The starting design was a nanobody (VHH) of 122 residues, and it had no well-defined position on its target, a bacterial JAB domain-containing protein. All structures and binding outcomes described here were computed rather than measured.

Target sequence: MDLDSTLDVTIELPQACWKQIISHCRRKLNSEFIAGESEEKKAFGLVAGNKEDAGIIVKRCFALKKNARYQLPYSEYMNKILAHHAIPSETGLANRGWVADPQELKDVTRNCQEQGLTILGAYHMHRVAWQHDATRDTPTELDGILAAGSRMIMFVVSMVDPQKPMMRAFYEGDIAREIPISLVF

Starting nanobody: QVQLQESGGGLVQAGGSLRLSCAASGTTLSNKIVGWYRQAPGKERELVAGILSDWMTIYADSVKGRFTISRDNAKNTVYLQMNSLKPEDTAVYYCAVFKDTDLEAPSNVDYWGQGTQVTVSS

Residues are numbered sequentially along each chain, not by an antibody convention, and all mutations were in the nanobody.

## Variant 1: K99F and L103I

With K99F and L103I in CDR3, predicted affinity decreased. The first mutation exchanged a positive charge for an aromatic ring, and the second moved the branch point of a hydrophobic side chain. Like the starting design, the variant could not be placed reliably on the target, so no contact explained the loss. The starting design remained the current lead.

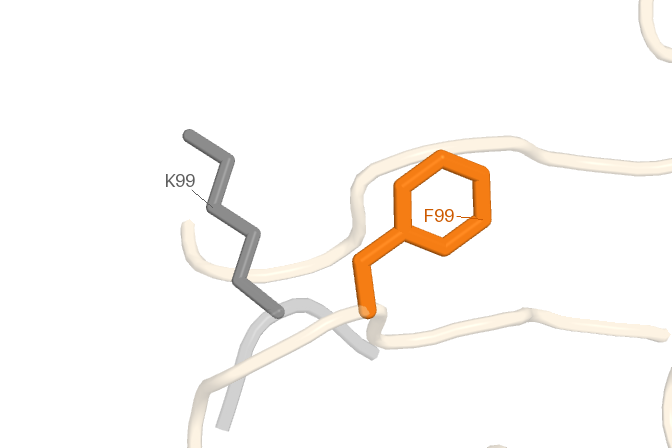
K99F, with the old binder laid onto the new pose, the old side chain gray and the new one orange; target residues, blue in other close-ups, are too distant to be drawn. These views use one predicted model apiece and draw its polar contacts as dashes; some don't hold up in repeat predictions, and the text doesn't count them.

## Variant 2: T101R and D102S

Computed binding also went down with T101R and D102S. Together they made CDR3 more positive by adding an arginine and removing an aspartate. The binding geometry stayed uncertain, leaving the cause unknown, and both were discarded.

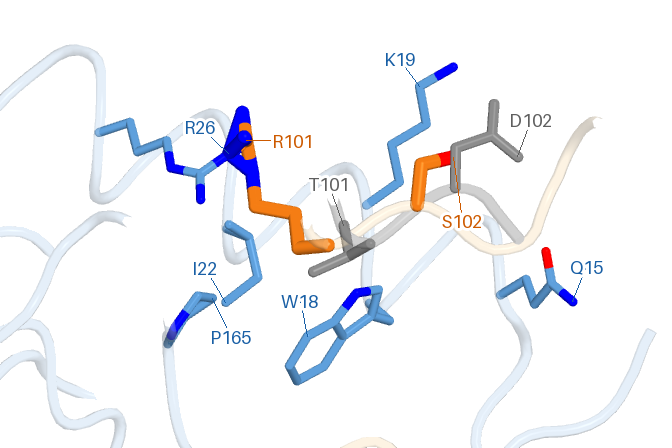
T101R and D102S, with target residues Q15, W18, K19, I22, R26 and P165.

## Variant 3: L52N and Y59V

The CDR2 mutations L52N and Y59V decreased predicted affinity. A hydrophobic leucine became a polar amide, and a large aromatic residue became a small branched one. Both reduced the nonpolar surface available for packing, but there was no dependable model of the complex to show whether that mattered. Neither was kept.

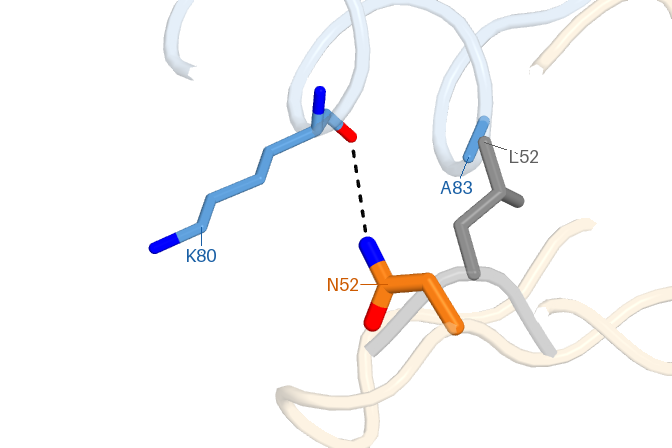
L52N, with the old binder laid onto the new pose and target residues K80 and A83 drawn.

## Variant 4: N31D and W55T

When N31D in CDR1 was paired with W55T in CDR2, predicted affinity increased. The nanobody now settled on a defined site, comprising the target's C-terminal strand and nearby surface, including the helix that bears Q15, W18 and K19. The new T55 packed against target E178 and hydrogen-bonded to it, while its backbone paired with that of target I181. Nanobody D31 made no lasting contact.

Threonine is compact, favors extended backbones and carries a hydroxyl, so it plausibly suited a strand edge beside a glutamate. The contacts pointed toward position 55, although the two mutations were not tested separately. This variant became the current lead.

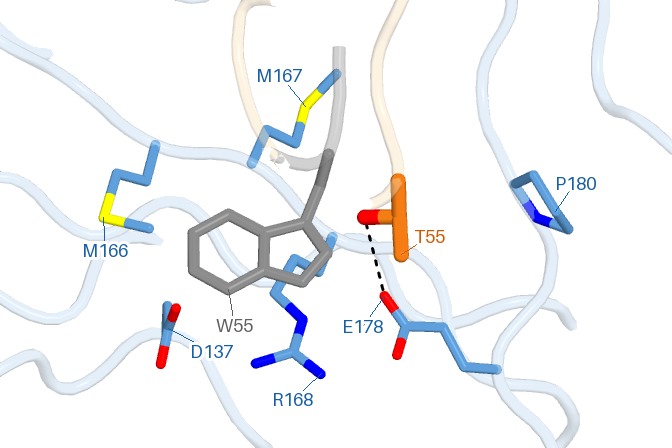
W55T, with target residues D137, M166, M167, R168, E178 and P180.

## Variant 5: T101S and D102Q

Computed binding went down after T101S and D102Q in CDR3. In the current lead, T101 rested against target W18 and P165, and D102 formed a salt bridge with target K19. Serine lacks threonine's methyl group and glutamine lacks aspartate's charge, so either interaction could have suffered. The variant had no clear binding position and was dropped.

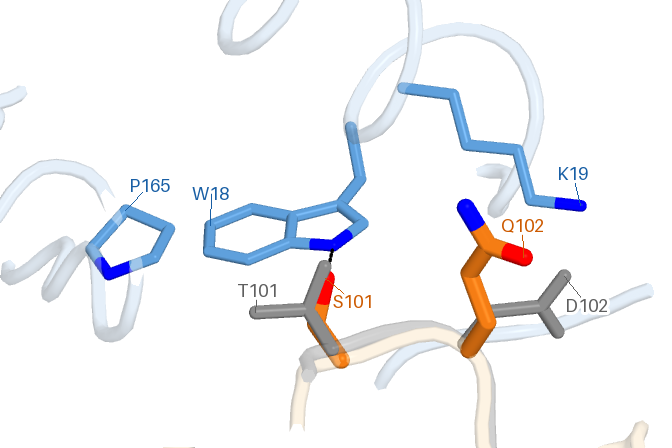
T101S and D102Q, with target residues W18, K19 and P165.

## Variant 6: M56K and D100W

The combination of M56K and D100W decreased predicted affinity sharply. Nanobody M56 had occupied a hydrophobic patch formed by target W18, M167, I181 and L183, while D100 had made a salt bridge with target R26. The variant no longer docked consistently. Burying a lysine among nonpolar groups is costly because its charge must shed water, which offered a likely explanation, though the bulky tryptophan may have contributed. The current lead was retained.

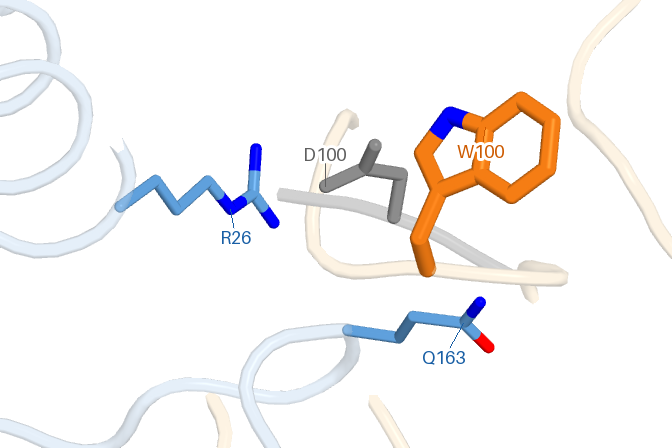
D100W, with the variant laid onto the earlier design's pose and target residues R26 and Q163 drawn.

## Variant 7: I58M and D100T

With I58M in CDR2 and D100T in CDR3, computed binding went up. M58 lay against target Q15, L183 and F185, just as isoleucine had. T100 gave up the salt bridge to target R26 and only grazed target Q163.

Elsewhere, nanobody I33 and T101 gained packing against target K164, and nanobody K32 no longer sat close to that like charge. Against these gains, nanobody L52 lost contact with target W18, and D102 lost its salt bridge to target K19. Better surroundings for that target K164, or a closer fit by the flexible methionine, may have outweighed the losses. Both mutations were carried forward in the new current lead.

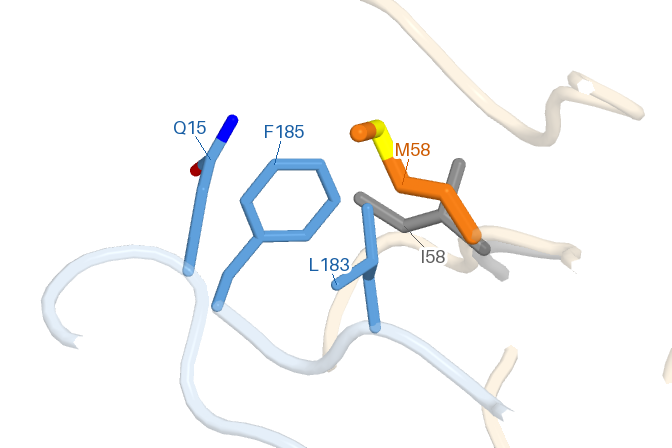
I58M, with target residues Q15, L183 and F185.

## Variant 8: T55Y and E104K

A large decrease in predicted affinity followed T55Y and E104K. T55 had engaged target E178 and the backbone of I181. E104 had hydrogen-bonded to target Q15, formed a salt bridge with K19 and packed against F185. The variant's placement was uncertain, but tyrosine may have been too large for the strand edge, and lysine would have brought a positive charge toward target K19. Both were rejected.

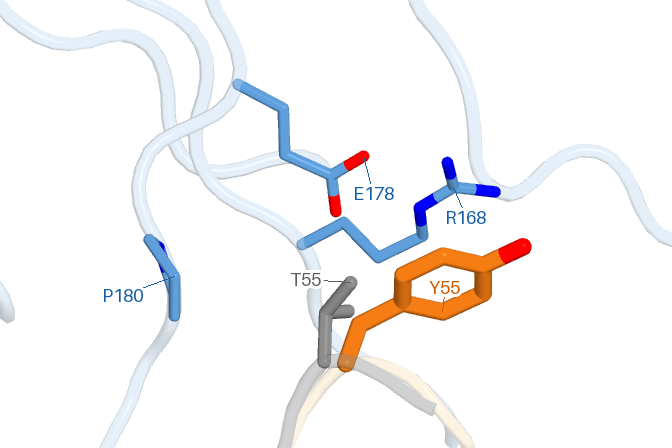
T55Y, with target residues R168, E178 and P180.

## Variant 9: T55N and K99Y

Computed binding went down steeply with T55N and K99Y, and no reliable arrangement of the complex remained. Nanobody K99 had only brushed target Q163 and K164, whereas T55 had been hydrogen-bonded to target E178 and I181. Asparagine is polar but lacks threonine's strand-favoring β-branch, so polarity alone may not have sufficed. A disturbance of CDR3 by the tyrosine was also possible. The current lead stood.

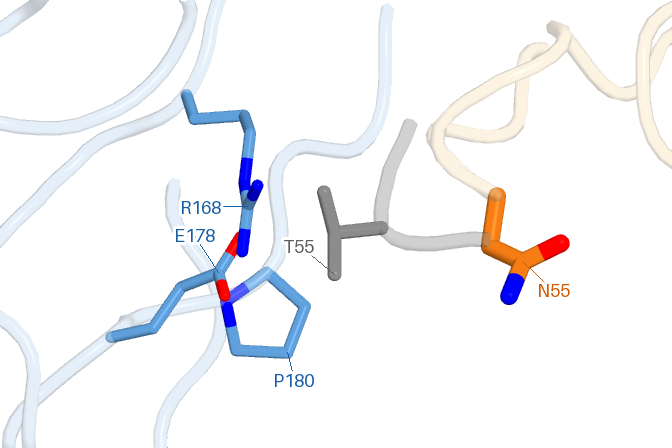
T55N, with the variant laid onto the earlier design's pose and target residues R168, E178 and P180 drawn.

## Variant 10: M56E and T57V

The neighboring mutations M56E and T57V greatly decreased predicted affinity. M56 had covered the hydrophobic patch around target W18, and T57 had made backbone hydrogen bonds with target I181 and L183. The variant lacked a settled position. Valine resembles threonine in shape and could in principle make the same backbone bonds, so glutamate was the likelier cause. Charges of both signs at position 56 had now accompanied large losses, and this pair too was discarded.

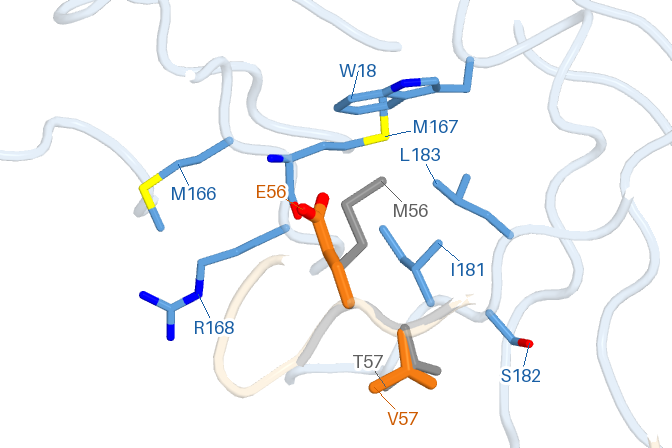
M56E and T57V, with the variant laid onto the earlier design's pose and target residues including W18, M167, I181 and L183.

## Variant 11: T55W and T100D

On restoring two original residues, through T55W and T100D, computed binding went down markedly. W55 packed against target M166, R168 and E178, but lost threonine's hydrogen bonds to target E178 and I181. D100 found no stable partner. The surrounding changes seen in variant 7 were reversed, returning nanobody K32 to the vicinity of target K164.

Broader packing by tryptophan apparently could not compensate for the lost hydrogen bonds and the renewed charge repulsion, though their shares could not be separated. Neither reversion was kept.

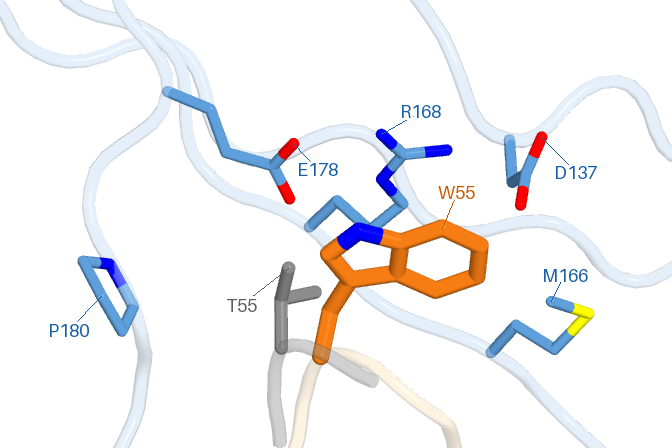
T55W, with target residues D137, M166, R168, E178 and P180.

## Variant 12: M58I and E104G

Predicted affinity decreased with M58I and E104G. Isoleucine still touched target L183 and F185 but did not reach Q15. Glycine, having no side chain, kept none of the glutamate's contacts with target Q15, K19 and F185. Nanobody I33 and T101 also lost their packing against target K164. A looser hold on the target helix was a reasonable explanation, and the current lead stayed in place.

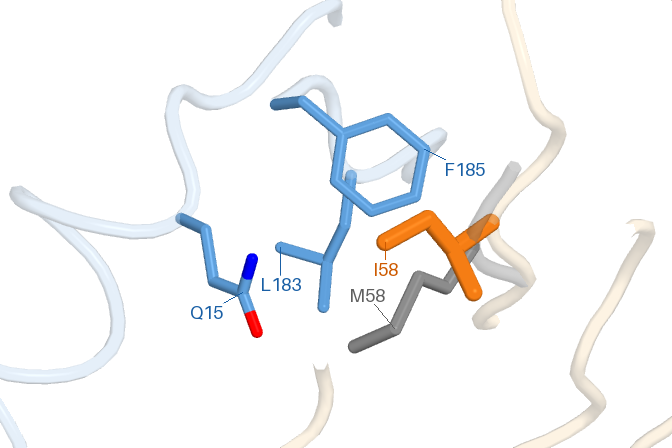
M58I, with target residues Q15, L183 and F185.

## Variant 13: I33D and Y59F

The pair I33D and Y59F left computed binding essentially unchanged. Where Y59 had made only glancing contact, F59 formed backbone hydrogen bonds with target L183 and F185. Nanobody D61 extended this pairing to target F185 and packed against V184, and nanobody D31 gained a backbone hydrogen bond to target K164.

However, D33 retained little of isoleucine's contact with target K164, nanobody L52 left target L183, and T101 lost its packing against target W18 and K164. The added hydrogen bonds and lost packing seemed to cancel, and the variant was not adopted.

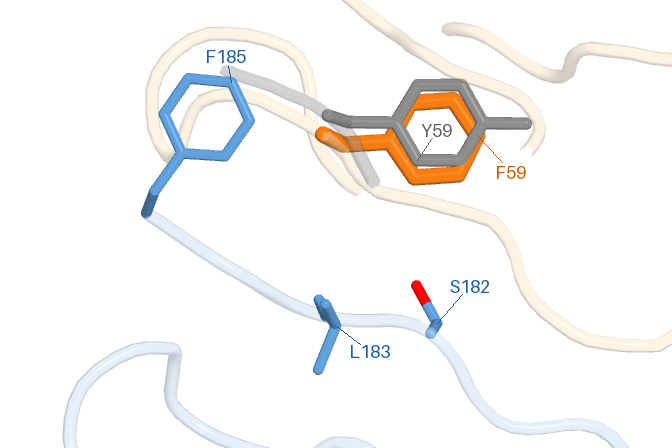
Y59F, with target residues S182, L183 and F185.

## Variant 14: M56L and A105D

With M56L in CDR2 and A105D in CDR3, predicted affinity increased greatly. L56 packed against target W18, I181 and L183, though it no longer reached M167. Position 105 had no persistent contact before or after. Nanobody I33 and L52 gained packing against target M166, and Y59 gained a backbone hydrogen bond with target F185. Contacts of nanobody L52 with target L183 and of T101 with target W18 disappeared.

Leucine is hydrophobic like methionine but shorter and less flexible, and it may have seated CDR2 better along the target strand. An indirect contribution from D105 could not be excluded. The variant became the current lead.

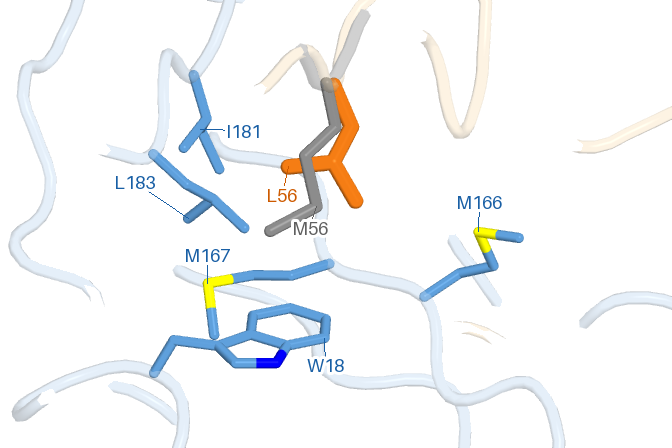
M56L, with target residues W18, M166, M167, I181 and L183.

## Variant 15: L56D and Y59D

Computed binding went far down with L56D and Y59D. L56 had lain against target W18, I181 and L183, and the Y59 backbone had paired with target L183 and F185. The variant could no longer be positioned with confidence. Aspartate is poorly suited both to burial and to β-strands, so these mutations probably undermined packing and backbone pairing together. They were not retained.

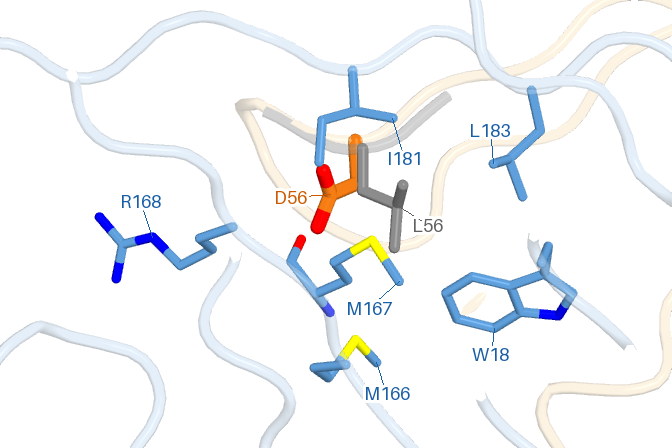
L56D, with the variant laid onto the earlier design's pose and target residues including W18, M167, I181 and L183.

## The final design and its interface

The best design was variant 14, which carried N31D, W55T, M56L, I58M, D100T and A105D. Its predicted affinity was far higher than that of the starting nanobody, and its interface was modelled with confidence.

Final nanobody: QVQLQESGGGLVQAGGSLRLSCAASGTTLSDKIVGWYRQAPGKERELVAGILSDTLTMYADSVKGRFTISRDNAKNTVYLQMNSLKPEDTAVYYCAVFKTTDLEDPSNVDYWGQGTQVTVSS

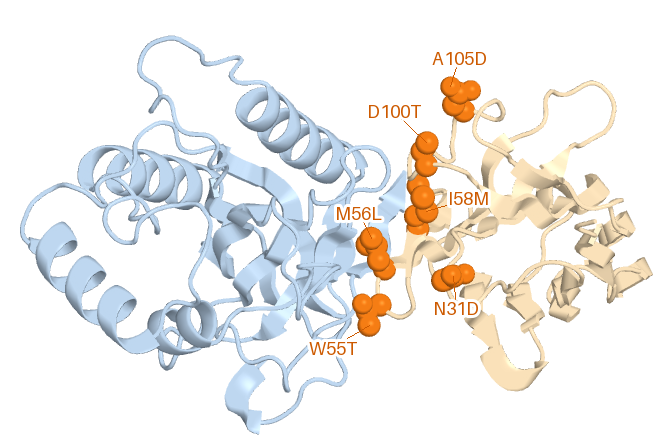
The whole final complex, with the target pale blue, the nanobody pale orange and the side chains that differ from the start as orange spheres.

The predictions favored a binder that laid CDR2 along the target's C-terminal strand, with nanobody positions 55, 57, 59 and 61 making backbone hydrogen bonds to target I181, L183 and F185. At position 55 they favored a small, β-branched threonine able to hydrogen-bond to target E178. Position 56 called for a hydrophobic side chain against target W18, I181 and L183, with leucine in the best design, while methionine at 58 covered target L183 and F185.

Around this core, nanobody I33 and L52 packed against target M166, T101 against target K164 and P165, and framework residues L47 and A60 against target F185. Nanobody E104 hydrogen-bonded to target Q15, and K64 formed a salt bridge with target E12.

Because mutations came in pairs, these preferences remained inferences. The changes to avoid, by these predictions, were a charge of either sign at position 56, an aromatic residue or asparagine at 55, and loss of the glutamate at 104. Salt bridges from positions 100 and 102 appeared dispensable, provided the paired strand and its hydrophobic packing were preserved.